Edits to an antibody Fv modelled against a Rhizobium phage tail assembly protein

The binder covers a largely helical surface of a phage tail assembly protein from Rhizobium, mostly toward the C-terminal end of the sequence shown, which may be one domain of the protein. The patch mixes small and hydrophobic residues with threonines and a few acidic side chains. All structures here are computed, and every change in binding is judged from a predicted complex rather than from an experiment.

Target sequence: MKILVNGEEVELTPSEAAELAASAVVAAPTDYSVPKLTVVQRLTDEEAETVYPAMSAMPAKLRFVWDTASEIRSDSEFFGTLQAFLTGTIGPDRAAEVLQPE

Starting Fv: VH: EVQLVQSGAEVKKPGSSVKVSCKASGGSFRNSRISWVRQAPGQGLEWMGGIVPILGMTNYAQKFQGRVTITADESTSTAYMELSSLRSEDTAVYYCARSNVLNADTYFLLDSWGQGTLVTVSS VL: NFMLTQPHSVSESPGKTVTISCTRSSGSIRSNDVYWYQQRPGSAPTTVIYRNDKRPSGVPDRFSGSIDSSSNSASLTISGLKTEDEADYYCQSYDYSLRIYVFGGGTKLTVL

Binder residues are marked HC for the heavy chain and LC for the light chain, and numbering runs sequentially along each chain rather than following an antibody scheme. Each design is made from and compared with the parent, meaning the best design up to that point.

In the starting complex, HC Y107 and HC F108 of CDR-H3 rest against target T87 and G88. From CDR-H2, HC L55 meets target T81, A84 and F85, and HC M57 also lies against target F85. In CDR-L3, LC Y96 covers target T89 and G91, while LC R99 hydrogen-bonds to target T89. Salt bridges join HC R30 to target E77 and LC R51 to target D93.

Design 1 carries HC Y107W and is predicted to bind worse. The parent's tyrosine packs against target A84, T87 and G88 and hydrogen-bonds to the backbone of target A84 and G88. With tryptophan, the Fv cannot be placed reliably, so its new contacts are unknown. The larger indole may fit poorly where a phenol ring sits close to the helix. The parent is unchanged.

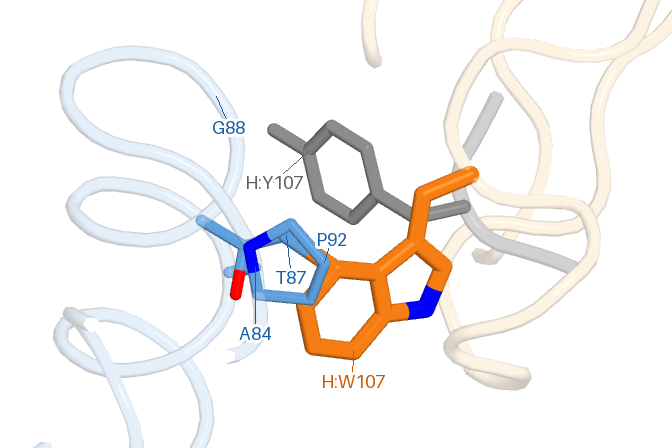
HC Y107W beside target A84, T87, G88 and P92, with the old side chain in gray, the new one in orange and target residues in blue. These views use one predicted model apiece and draw its polar contacts as dashes; the text counts only contacts that most of the models share.

In design 2, HC Y107L, computed binding goes down sharply. No dependable arrangement of the complex emerges. Leucine has neither the flat ring nor the hydroxyl of tyrosine, so it probably cannot reproduce the contacts with target A84, T87 and G88. Tyrosine stays.

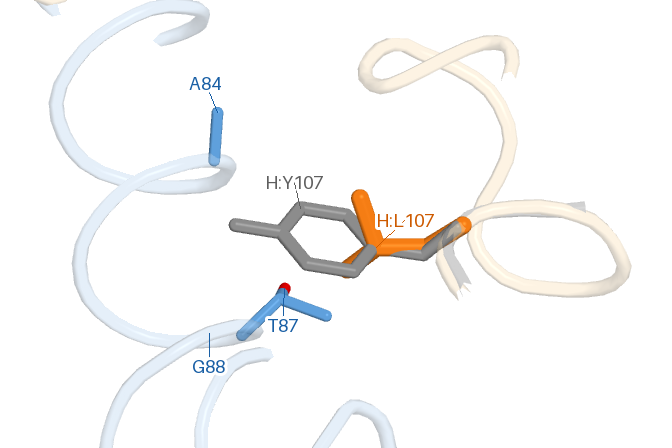
HC Y107L laid onto the parent's pose, with target A84, T87 and G88.

Design 3 makes the CDR-H2 edit HC G56D, and computed binding is about level. Glycine only grazes target P59, a loop residue, whereas aspartate packs against it. Proline offers a carboxylate no charged partner, which may be why closer contact brings no clear benefit. The edit is not carried forward.

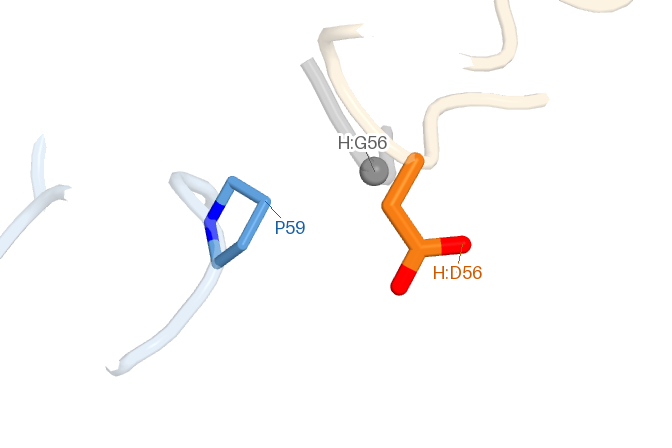
HC G56D next to target P59.

Design 4 combines HC L102R and HC A104P in CDR-H3 and is predicted to bind better. Arginine lies against target G80 as leucine does, and proline, like alanine, just brushes target P92. Elsewhere, HC L55 loses its contact with target A84. These contacts do not explain the gain. Arginine may suit the negative charge of nearby target E77, and proline may stiffen the loop, but neither edit can be credited separately. Both pass into the new parent.

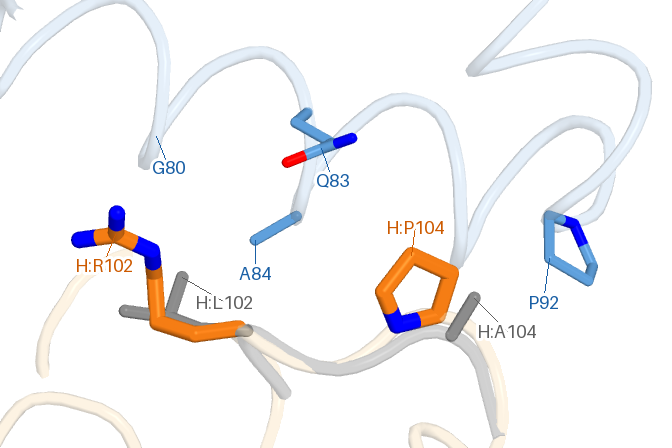
HC L102R and HC A104P with target G80, Q83, A84 and P92.

HC I54L, in design 5, is predicted to boost binding. Isoleucine at this CDR-H2 position makes only marginal contact with target L62 and T81, while leucine settles against target T81. The Fv also shifts: HC M57 picks up the contact with target F85 seen in the starting complex, HC L55 leaves target T81, and HC R30 loses its salt bridge to target E77. Moving the side-chain branch away from the backbone may let the loop sit more comfortably on the helix. This design becomes the parent.

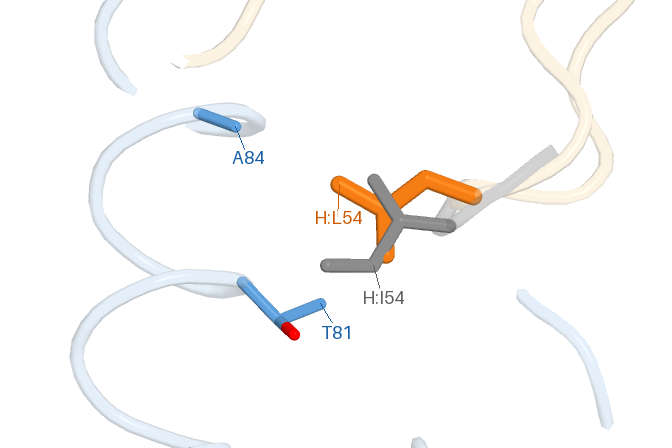
HC I54L with target T81 and A84.

With HC R33S in design 6, computed binding goes up. Neither residue at this CDR-H1 position holds a consistent contact with the target, so the effect is presumably indirect. HC R102 gains a hydrogen bond to the backbone of target G80, while HC Y107 loses its bond to the backbone of target G88. Removing a long, charged side chain may give CDR-H3 room to adjust. The serine is carried forward.

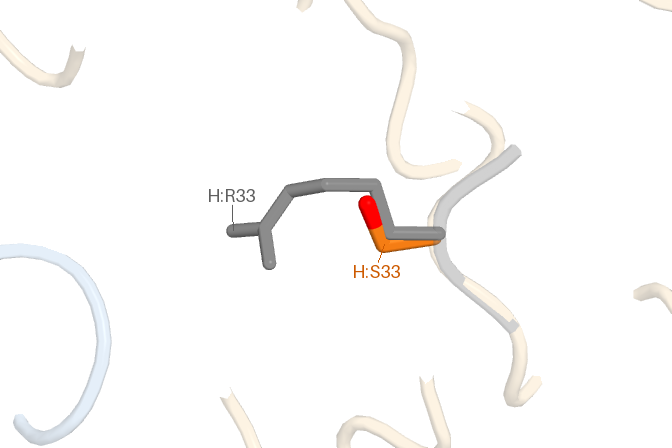
HC R33S, with no target residue near enough to be drawn.

Design 7 edits the same position, HC S33A, and is predicted to bind about as well as the parent. Alanine, like serine, has no lasting contact with the target. The hydroxyl therefore seems dispensable, and the advantage over arginine probably lies in being small or uncharged. The parent keeps serine.

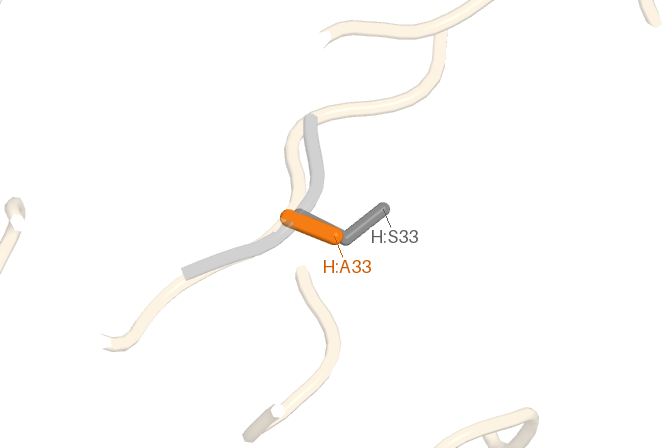
HC S33A, with no target residue within drawing range.

LC R99I in design 8 leaves computed binding essentially unchanged. In the current parent, this CDR-L3 arginine only skims target A54, G88 and T89. Isoleucine instead packs against target T50, a hydrophobic contact that apparently adds little overall. The edit is not retained.

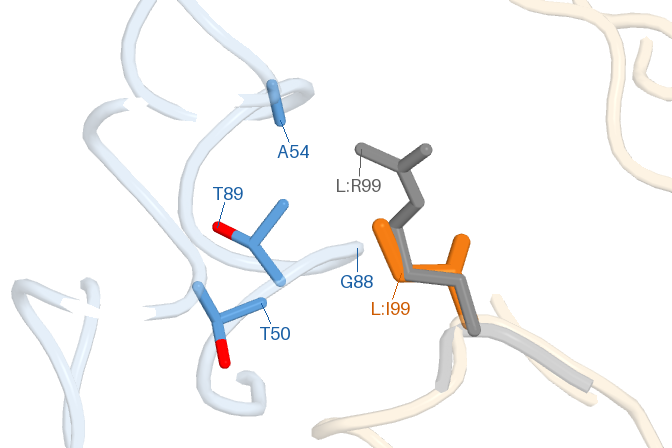
LC R99I with target T50, A54, G88 and T89.

Design 9, HC P104M, shows no appreciable change in predicted binding. Proline sits at the fringe of target Q83, T87 and P92, and the longer methionine reaches far enough to lie against target Q83 and T87. The added packing may be offset by the loss of proline's rigidity. Proline remains in the parent.

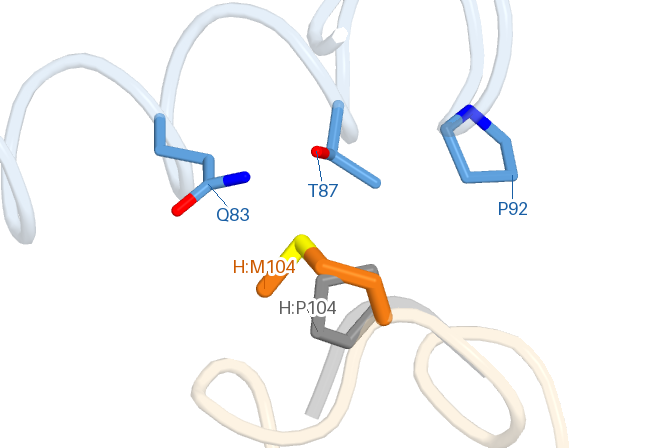
HC P104M with target Q83, T87 and P92.

Design 10 pairs HC V101Y with LC Y96W and is predicted to bind far worse. HC Y101 presses on target A84, which valine scarcely reaches. LC W96 covers target G91 and P92, where tyrosine covers target T89, I90 and G91. The Fv shifts, gaining a salt bridge from HC R30 to target E77 and losing that from LC R51 to target D93, while the hydrogen bond of HC R102 moves from the backbone of target G80 to target T81. The added bulk plausibly pushes the binder out of register, although the share of each edit is unknown. Neither is kept.

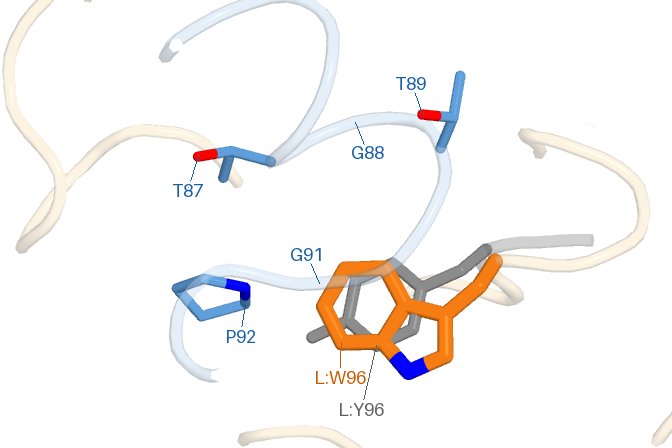
LC Y96W with target T87, G88, T89, G91 and P92, the parent laid onto the new pose.

In design 11, HC L55R is predicted to diminish binding greatly. The parent's leucine lies against target F85, and the arginine variant has no reliably modelled position on the target. A likely reason is that a charged group is costly to bury beside a phenylalanine, where leucine is a natural hydrophobic partner. Leucine is retained.

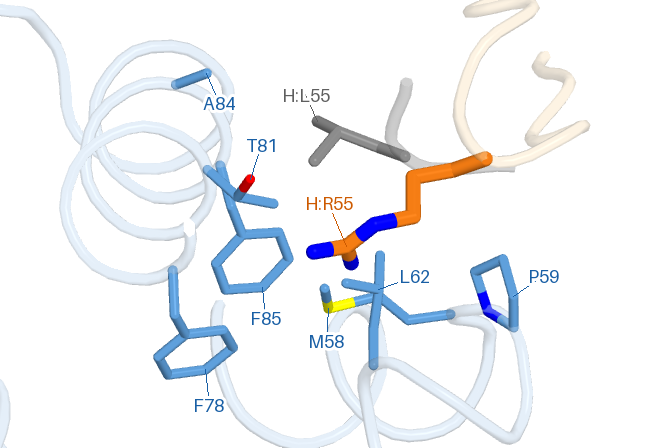
HC L55R laid onto the parent's pose, among target M58, P59, L62, F78, T81, A84 and F85.

Design 12 introduces HC R102Y and HC F108L, and computed binding goes down steeply. In the parent, HC R102 forms a salt bridge with target E77 and a hydrogen bond to the backbone of target G80, while HC F108 lies over target T87 and G88. The variant's placement is too uncertain for contacts to be read. Tyrosine removes the charge and leucine removes an aromatic face, so either edit or both could be responsible. The parent stands.

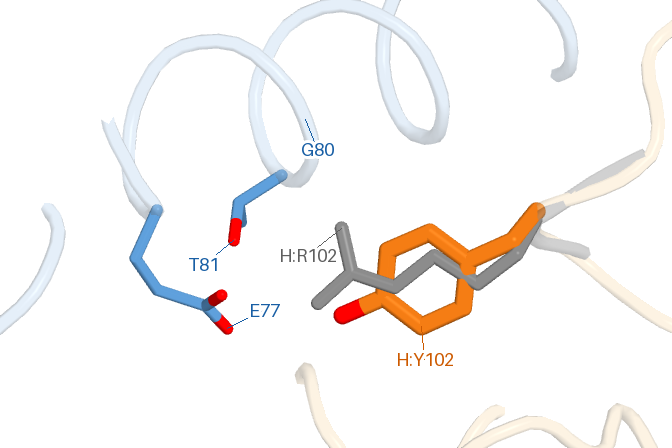
HC R102Y laid onto the parent's pose, with target E77, G80 and T81.

Design 13, with LC R99S, is predicted to bind better. Serine gives up the arginine's glancing contacts with target A54, G88 and T89 and makes no stable ones of its own. Elsewhere, HC P104 now packs against target Q83, and HC Y107 loses its hydrogen bond to the backbone of target A84. Since isoleucine also removes the charge but brings no gain, the small size or polarity of serine may be what helps the neighbouring loops settle. This design becomes the parent.

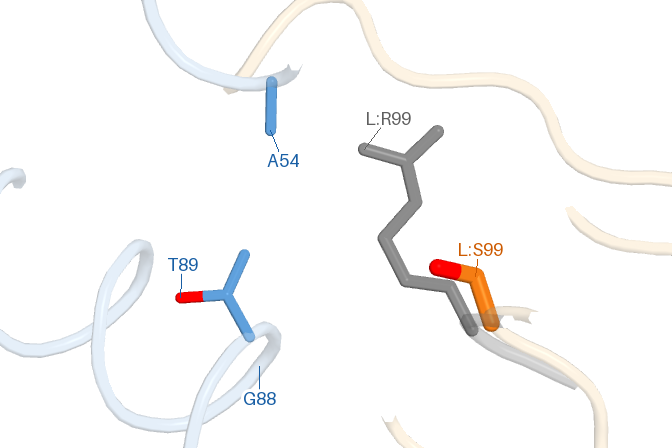
LC R99S with target A54, G88 and T89.

Together, HC V101W and HC Y107S in design 14 are predicted to diminish binding severely. The parent's valine only just reaches target A84, and its tyrosine lies across target A84, T87 and G88. No trustworthy complex is obtained for the variant. Serine would leave much of that surface uncovered and tryptophan may crowd the helix, but the effects cannot be separated. Both edits are dropped.

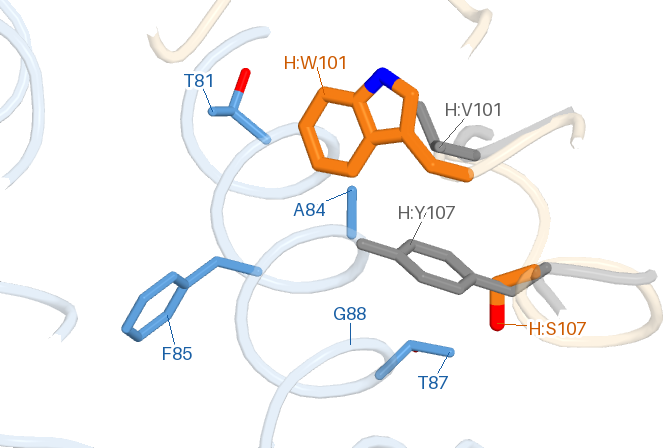
HC V101W and HC Y107S laid onto the parent's pose, with target T81, A84, F85, T87 and G88.

For design 15, HC L54M, computed binding stays about the same. Leucine in this parent has only light contact with target L62, T81 and A84, and so does methionine. HC P104 gains packing against target P92, to no evident effect. Leucine and methionine both lack isoleucine's branch next to the backbone, which may explain their similar behaviour. The parent keeps leucine.

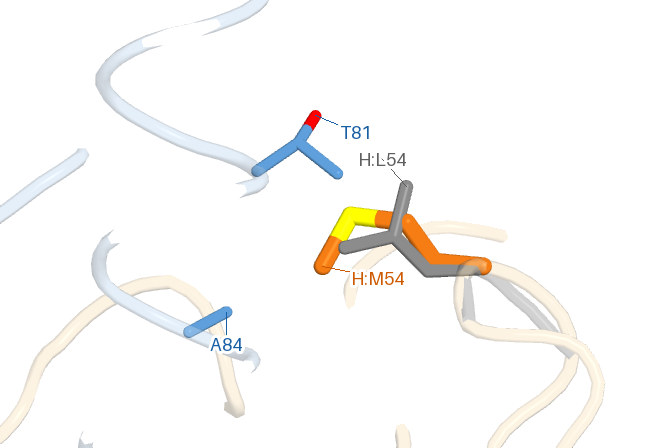
HC L54M with target T81 and A84.

Design 16 carries LC Y96F and is predicted to bind much worse. Tyrosine lies on target T89, I90 and G91, at the end of the helix, whereas phenylalanine is found against target M58, P59 and F85, with the Fv in a different pose. Only a hydroxyl has been removed, which suggests that it helps select the parent's pose. No hydrogen bond from it to the target is seen, however, so the contacts leave the reason open. The edit is discarded.

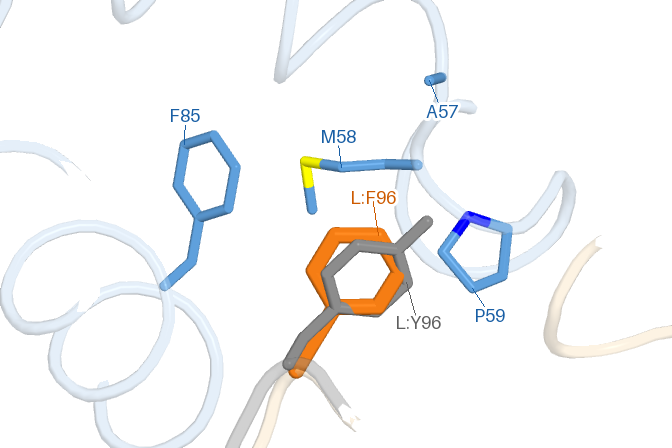
LC Y96F with target A57, M58, P59 and F85, the parent laid onto the new pose.

Design 17 places HC Y107L in the current parent, and computed binding goes down markedly. As in design 2, the leucine variant cannot be positioned with confidence. The tyrosine in this parent still covers target A84, T87 and G88 but no longer makes its backbone hydrogen bonds, so its value probably lies largely in the shape and packing of its ring. Tyrosine is kept.

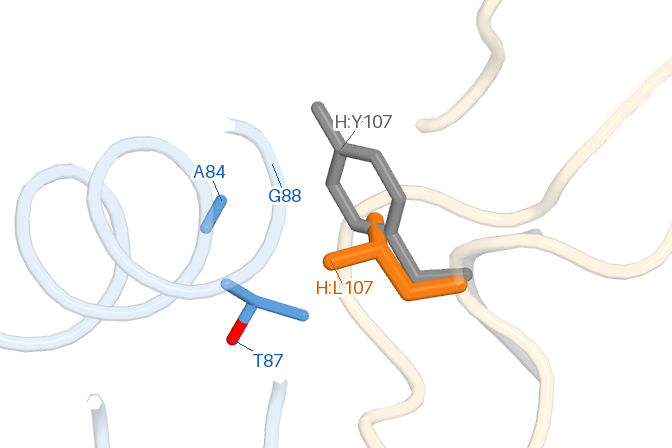
HC Y107L laid onto the current parent's pose, beside target A84, T87 and G88.

The best design overall is design 13, which is predicted to bind far better than the starting Fv and has a confidently modelled interface. It carries HC R33S, HC I54L, HC L102R, HC A104P and LC R99S.

Final Fv: VH: EVQLVQSGAEVKKPGSSVKVSCKASGGSFRNSSISWVRQAPGQGLEWMGGIVPLLGMTNYAQKFQGRVTITADESTSTAYMELSSLRSEDTAVYYCARSNVRNPDTYFLLDSWGQGTLVTVSS VL: NFMLTQPHSVSESPGKTVTISCTRSSGSIRSNDVYWYQQRPGSAPTTVIYRNDKRPSGVPDRFSGSIDSSSNSASLTISGLKTEDEADYYCQSYDYSLSIYVFGGGTKLTVL

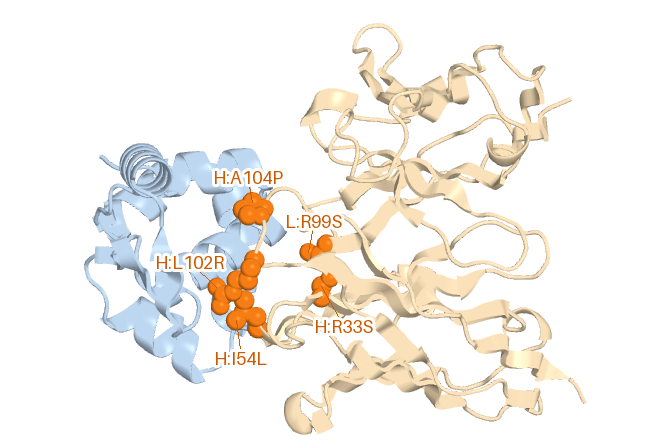
The whole final complex, with the target in pale blue, the binder in pale orange and the side chains that differ from the start as orange spheres.

The predictions favor a binder that lays aromatic rings along the target from A84 to G91: HC Y107 on target A84, T87 and G88, HC F108 on target T87 and G88, and LC Y96 on target T89, I90 and G91. Tyrosine is preferred over every alternative tried at HC 107 and LC 96, while HC F108 is tested only alongside another edit. Target F85 takes hydrophobic partners, HC L55 and HC M57. Arginines flank this core, with HC R102 bonding to the backbone of target G80 near E77, and LC R51 resting on target P92 and pairing with target D93.

Around these contacts, the predictions favor serine or alanine at HC 33, leucine or methionine at HC 54, proline or methionine at HC 104 near target Q83, and serine at LC 99. Extra packing from HC 56, HC 104 or LC 99 does not by itself raise computed binding. The changes to avoid are arginine at HC 55, replacement of either key tyrosine even by another aromatic residue, and, on the weaker evidence of paired edits, a large ring at HC 101 or the joint loss of HC R102 and HC F108.